Engineer: The target is a UspA domain-containing protein: MMSAIKKILVPVDGSVGGCKAVDEALFIAEKCDAELDFVYVASNINKDIPSHIVFDRIWEKLSDERKARKHVKSGHIAKSILEVADEQGSDMIVMGSRGLGLLKGVLIGSVSQKVIEEAKIPVMVVK

The starting minibinder is: MPTNKELAESGKPVKYGNIEFVLQPLSEENVVPPYILPDKNIKITIDELVEGLRFIAKQVGQPKPKTLIVPDTKEFREYIR

Folding the sequences together gives this model.
């Protein structure tokens, strides 16, 4: 009840790596009694999993829906993630090391790398 | 007291309270994501972990908090109380 981590931002895309990040964020939020902000960024590059499917899968896992919010953005993925973090006053970001469009052989995807480089709050990267 | 850069190059853990961080070079810019050494007898809170990440960031003179890479979520959860 005395955690300084009140709000956790979780970028989501429906990938395996994104789903692992959601599971870790749920664990952390339970330990901190923190609120969750899930951010889906629409892309026109590839065939994306629709946002409502991604959110429906997450909402099935929630113990308290009142402590979670959905955000749908479009445009530059890392920029959109960071903008929502600022808007919500997020204390921490939890994200996958890989996502949609990750290049083969790269340990950390370009979106994750840009978020790490530009974030002003702690970032946890789940492999 | 050695800098975190010197410690990362040596491969020696950096301690913060009960947490041991192994700093690793990640890229040419030396963004160093810490890795927690396994010690199943040590339990930490998320707040203590974040404080440790901020401590490491200060040691390397970076204005941003450090990032943690979690390679094994089952092992990670064993450290958290």
């Amino acid at each position: 009840m005395m955690s300084a981590i009140k709000k956790i931002l979780v970028p989501v895309d429906g990938s395996v790596g994104g789903c692992k990040a959601v599971d870790e964020a749920l664990f952390i939020a339970e330990k901190c009694d923190a609120e969750l902000d899930f951010v889906y960024v629409a892309s026109n590059i590839n065939k994306d999993i629709p946002s409502h499917i991604v959110f429906d899968r997450i909402w099935e896992k929630l113990s308290d829906e009142r402590k979670a919010r959905k955000h749908v953005k479009s445009g530059h993925i890392a920029k959109s993630i960071l903008e929502v973090a600022d808007e919500q006053g997020s204390d921490m970001i939890v994200m996958g090391s890989r996502g949609l469009g990750l290049l083969k052989g790269v340990l950390i995807g370009s979106v994750s790398q840009k978020v790490i480089e530009e974030a002003k709050i702690p970032v946890m990267v789940v492999k | 007291m050695p800098t975190n850069k010197e410690l990362a190059e040596s491969g020696k853990p950096v301690k913060y309270g009960n947490i041991e961080f192994v700093l690793q070079p990640l890229s040419e810019e030396n963004v160093v994501p810490p890795y927690i050494l396994p010690d199943k007898n040590i339990k930490i809170t998320i707040d203590e972990l974040v404080e440790g990440l901020r401590f490491i960031a200060k040691q390397v003179g970076q204005p941003k908090p450090k990032t943690l890479i979690v390679p094994d979520t089952k092992e990670f959860r064993e450290y958290i109380r």

Analyst: Every structure and binding effect here is a computed estimate, presumably reasonable but never measured.

Engineer: The first step swaps I46W and L68N into the binder. Ile46 rests against target Ile28 and Cys32, while Leu68 pairs its backbone with target Val123 and Val125. Does the variant retain less predicted affinity?

Analyst: Yes, far less, with no reliable bound arrangement. Tryptophan may be too bulky, or asparagine a poor strand former. The starting design remains the parent.

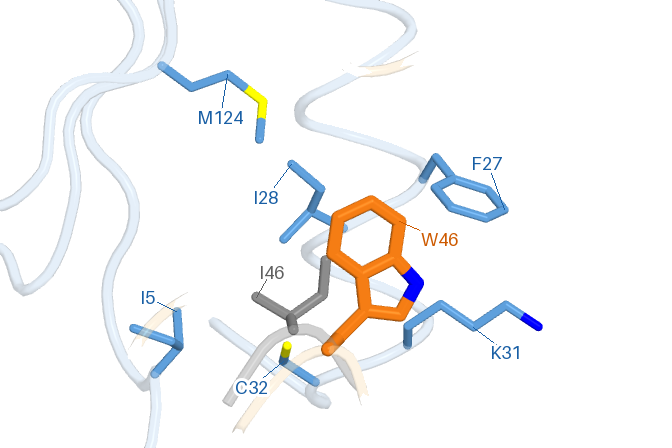
I46W near target Ile28 and Cys32, with the old side chain gray, the new one orange and target residues blue. In every panel, a dashed line is a polar contact in that particular model; a bond that most other predictions lack is treated as absent in the text.

Engineer: Binder Leu49 grazes target Met124, and Thr67 contacts target Ile116 and Val123. Do L49S and T67V favour binding or disfavour it?

Analyst: They heavily disfavour it in the prediction, which finds no settled complex. Serine might weaken the binder's helix packing, but the swaps aren't separated. The parent stays.

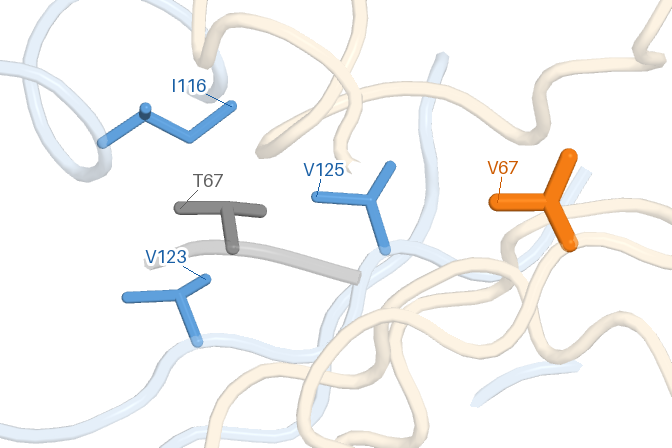
T67V, overlaid on the parent's pose, beside target Ile116, Val123 and Val125.

Engineer: Which direction does binding move with I46Y and I69R? Ile46 meets target Ile28 and Cys32, and Ile69 lies against target Lys127.

Analyst: Sharply downward, as modelled, so neither is kept. No dependable pose emerges. Tyrosine could crowd the target helix, and arginine could repel the lysine.

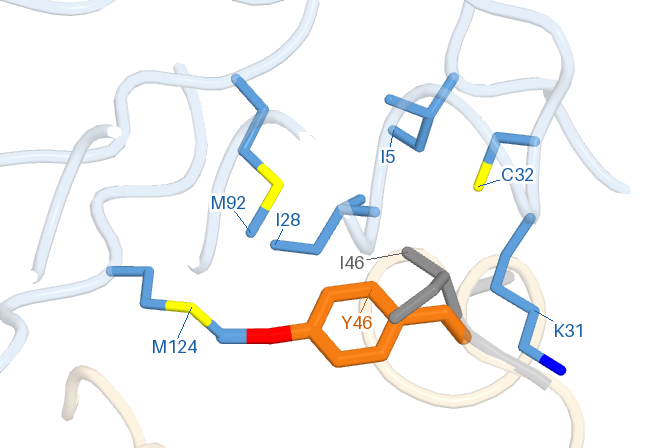
I46Y among target Ile5, Ile28, Cys32 and Met124.

Engineer: Asp47 hydrogen-bonds to target Ser3 and Ala4, Val50 touches target Ile5, and Val70 contacts target Met124 while pairing with that strand. Could D47S, V50Y and V70L give a tighter hold?

Analyst: No, a much looser predicted hold, and the binder's placement becomes uncertain. Lost hydrogen bonds or added bulk could be responsible. All three are dropped.

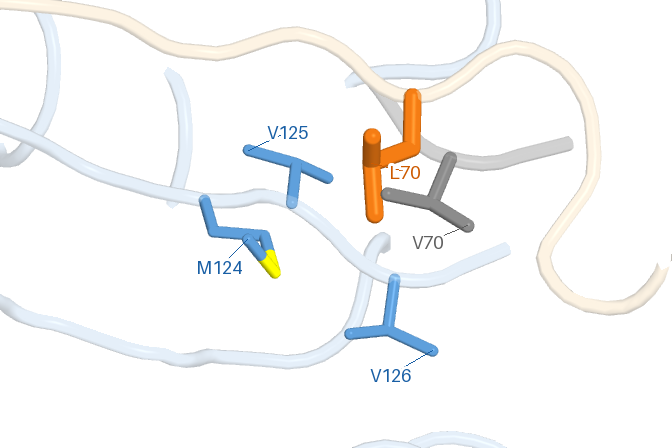
V70L beside target Met124, Val125 and Val126.

Engineer: Binder Glu20, Pro34 and Tyr79 make no consistent target contact. Would E20K, P34F and Y79F be a step backward?

Analyst: No, a predicted step forward, and this becomes the parent. The new residues make no consistent contact either, so the interface doesn't explain the gain.

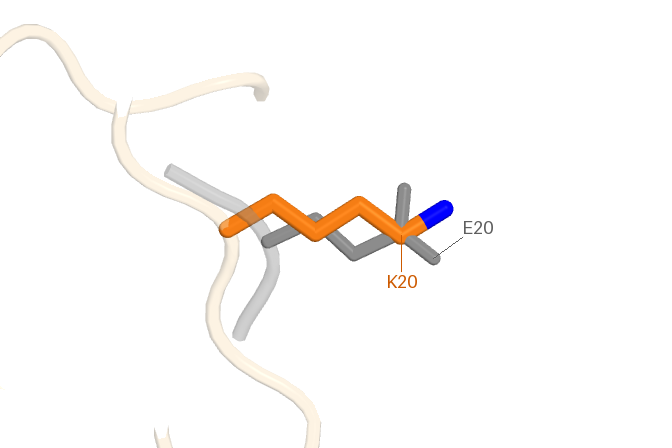
E20K, with no target residue near enough to draw.

Engineer: Binder Gln24 brushes target Lys104 and Val106, and Val50 touches target Ile5. With Q24Y and V50L, is binding stronger or weaker?

Analyst: Neither; it is computed as about equal, so the parent stands. Tyr24 reaches target Ile108 and Leu50 keeps the Ile5 contact, but binder Val31 leaves target Glu117. These changes may cancel.

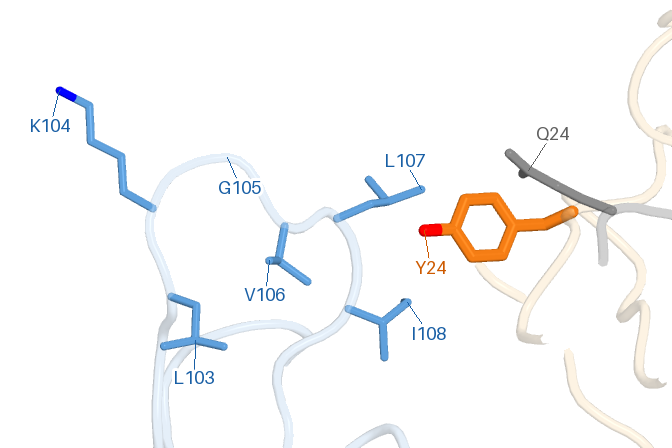
Q24Y beside target Lys104, Val106 and Ile108.

Engineer: Binder Val31 contacts target Glu117, while Arg77 forms a salt bridge with target Glu24 and leans on its Phe27. Do V31N and R77V leave less affinity?

Analyst: Yes, far less is predicted, and both are discarded. No convincing complex forms. Valine cannot make the salt bridge, a plausible cause, though Asn31 may contribute.

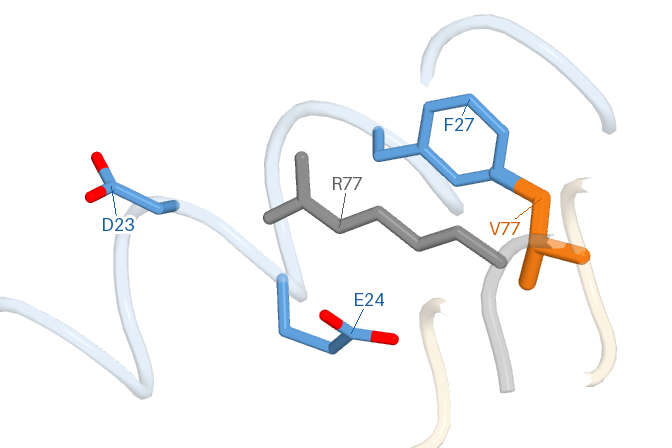
R77V near target Asp23, Glu24 and Phe27.

Engineer: Lys66 skims target Ile116 and Glu117, and Pro71 skims target Lys127. Do K66P and P71K favour binding or disfavour it?

Analyst: They favour it in the model, giving a new parent. Pro66 meets target Pro122 and makes a backbone hydrogen bond with target Val123, while Lys71 stays marginal. Binder Val31 and Phe76 lose target Glu117 and Glu24, respectively. Proline may steady the loop entering the paired strand, though its effect isn't isolated.

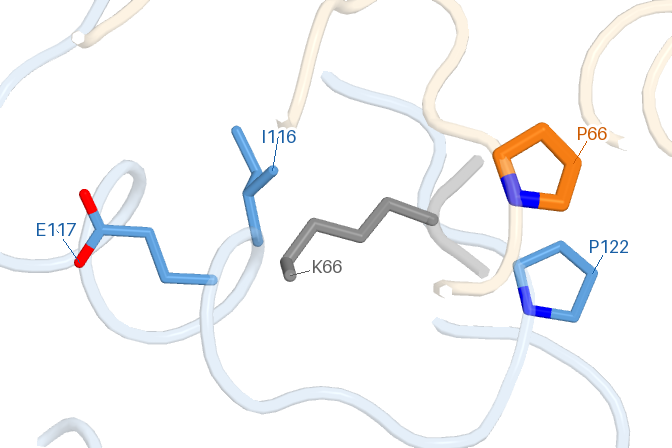
K66P near target Ile116, Glu117 and Pro122.

Engineer: Val31 now grazes target Ile116, and Thr67 contacts target Ile116 and Val123. Which way does binding move with V31P and T67V?

Analyst: Nowhere much; the prediction stays flat and the parent remains. Pro31 reaches target Ile108 as binder Leu26 loses it, and Val67 keeps only Ile116. Binder Ile69 and Phe76 gain target Val125 and Ile28, respectively. Valine's acceptance here suggests L49S drove the earlier loss.

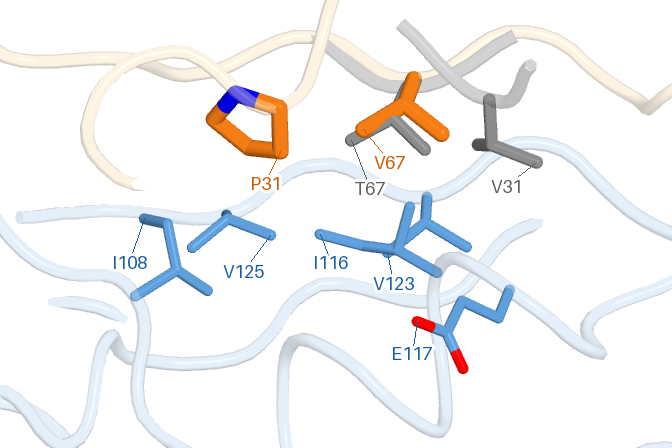
T67V and V31P near target Ile108, Ile116 and Val123.

Engineer: Asp47 bonds to target Ser3 and Ala4, Ile69 touches target Ile108 and Lys127, and Phe76 meets target Met124. Could D47L, I69E and F76M tighten the hold?

Analyst: No, the expected hold is far looser, without a trustworthy pose, so none is kept. Leucine's side chain cannot hydrogen-bond, and the other swaps may erode hydrophobic packing.

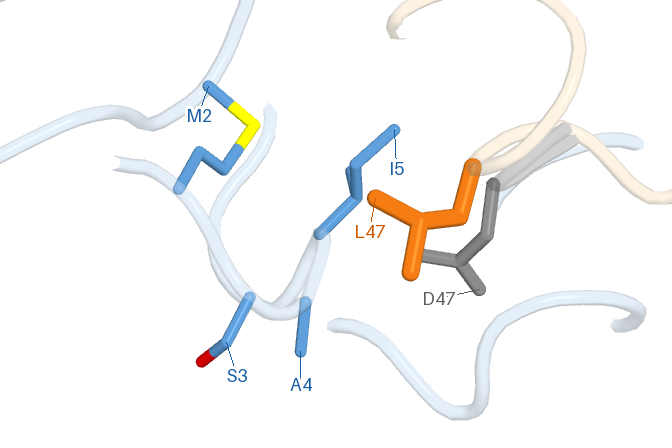
D47L beside target Met2, Ser3, Ala4 and Ile5.

Engineer: Thr73 rests on target Glu24, and Ile80 on target Phe27 and Lys31. Would T73V and I80F set the binder back?

Analyst: Yes, predicted binding worsens, and the parent stays. Val73 still touches Glu24, while Phe80 keeps only Phe27. Removing a hydroxyl beside the acid, or losing the Lys31 contact, could explain it.

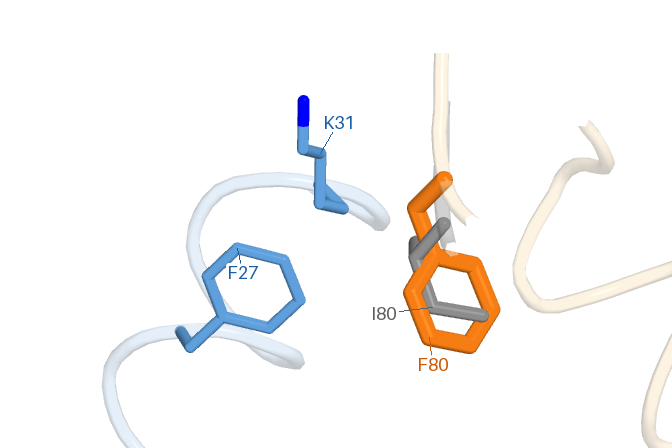
I80F beside target Phe27 and Lys31.

Engineer: Pro66 engages target Pro122 and Val123, and Ile69 touches target Ile108 and Lys127. Val70 contacts target Met124 and pairs with its Val125 and Lys127. With P66W, I69L and V70E, stronger or weaker?

Analyst: Weaker, by prediction, so they are dropped. The pose shifts: Leu69 takes over Val70's contacts, binder Thr67 pairs with target Val123 and Val125, and Trp66 lies against those valines and target Ile116. The strand seems to slip by one residue, perhaps keeping the charged Glu70 off Met124; it touches target Lys127 instead.

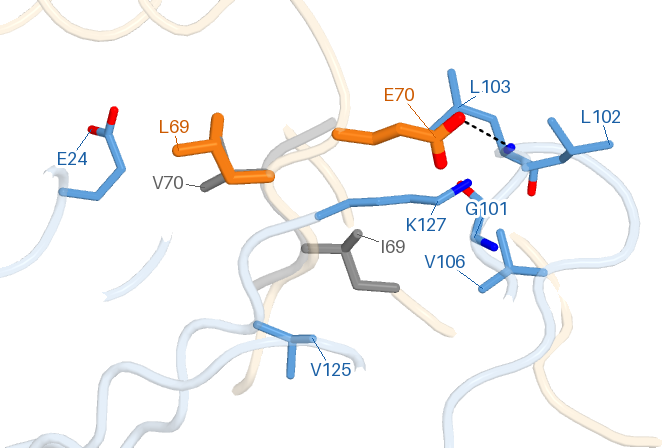
I69L and V70E near target Val106, Val125 and Lys127.

Engineer: Binder Gln24 brushes target Leu107, Val31 brushes target Ile116, and Asp47 bonds to target Ser3 and Ala4. Is less affinity retained with Q24P, V31P and D47E?

Analyst: Yes, less is predicted, and the parent stands. Pro24 has no stable contact, Pro31 meets Ile116, and binder Leu26, Lys64 and Pro65 lose contacts while Val50 and Arg77 gain some. Glu47 touches target Met2, Ala4 and Ile5 without the hydrogen bonds, hinting that aspartate's length matters, though the prolines could also distort their strands.

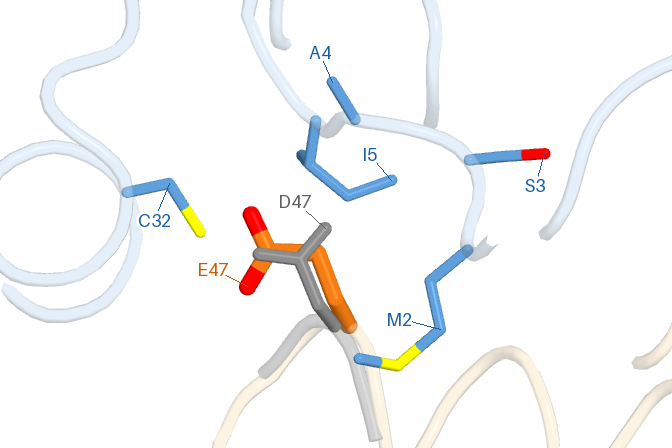
D47E near target Met2, Ser3, Ala4 and Ile5.

Engineer: Ile46 sits against target Ile28 and Cys32, and Lys71 hardly reaches target Lys127. Do I46Y and K71T favour binding or disfavour it?

Analyst: They strongly disfavour it in the model and are discarded. Yet Tyr46 keeps both contacts, adds target Phe27 and Lys31, and hydrogen-bonds to target Glu24, while Thr71 stays peripheral. The contacts don't explain the loss. Every aromatic tried at 46 accompanies a large drop, suggesting poor fit, though none comes alone.

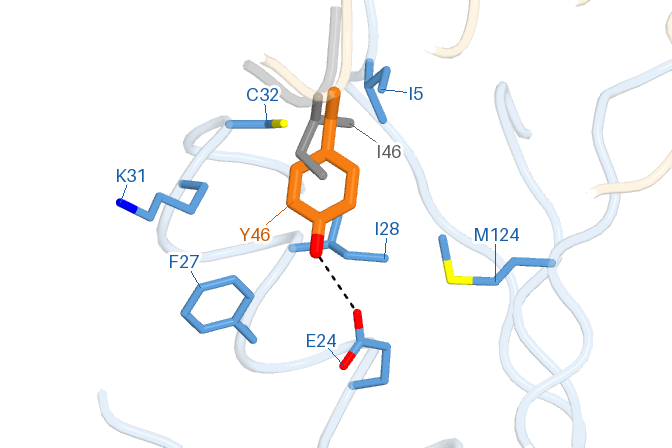
I46Y among target Glu24, Phe27, Ile28, Lys31 and Cys32.

Engineer: Binder Pro33 and Leu37 have no lasting target contact. Where does binding move with P33A and L37P?

Analyst: Upward, as computed, making this the parent. Neither new residue engages the target, but Val50 gains target Pro122 and Thr67 gains target Val125. Lys64 trades packing against target Glu117 for a hydrogen bond to the target's Ile116 backbone, and Pro65 loses target Lys120 and Ile121. The benefit may be indirect, through the binder's shape.

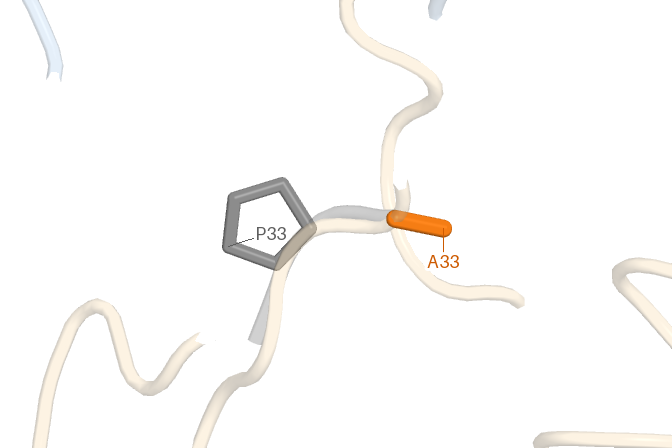
P33A, with no target residue close enough to show.

Engineer: Binder Gln24 now bonds to the target's Lys104 backbone and touches its Val106. Arg77 still bridges to target Glu24 and leans on its Phe27. Could Q24M and R77L give a tighter hold?

Analyst: No, a looser one is predicted, so the parent stays. Met24 and Leu77 touch the same partners, but the hydrogen bond and salt bridge vanish. Nonpolar packing apparently doesn't replace them.

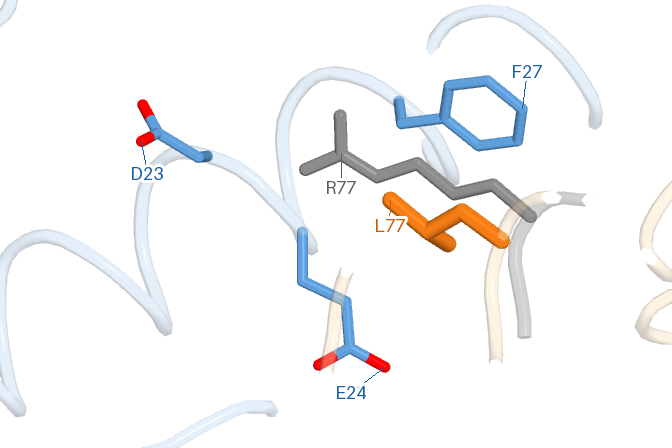
R77L beside target Asp23, Glu24 and Phe27.

Engineer: Which design comes out best?

Analyst: The one carrying E20K, P33A, P34F, L37P, K66P, P71K and Y79F, predicted to bind far better than the start: MPTNKELAESGKPVKYGNIKFVLQPLSEENVVAFYIPPDKNIKITIDELVEGLRFIAKQVGQPKPPTLIVKDTKEFREFIR

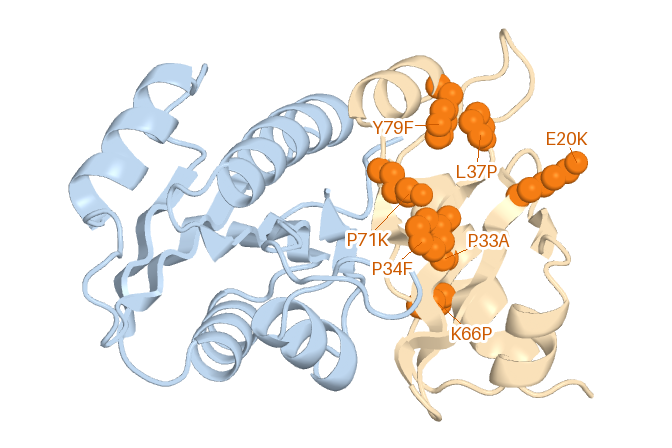
The final complex, with the target pale blue, the binder pale orange and side chains changed from the start as orange spheres.

Engineer: What does this target want from a binder?

Analyst: The predictions favour a strand whose Leu68 and Val70 backbones pair with target Val123, Val125 and Lys127, with hydrophobic side chains at binder positions 68 to 70. Around it, they favour aliphatic Ile46 against target Ile28 and Cys32, and nonpolar Phe76 and Ile80 against target Phe27. They also favour two polar anchors: short Asp47 bonding to target Ser3 and Ala4, and positive Arg77 bridging to target Glu24.

They argue against aromatics at 46, polar or charged swaps within the paired strand, and replacing either anchor, although these lessons all come from combined swaps. The predicted gains arise at positions with little or no prior target contact, so preserve the central contacts and vary their surroundings.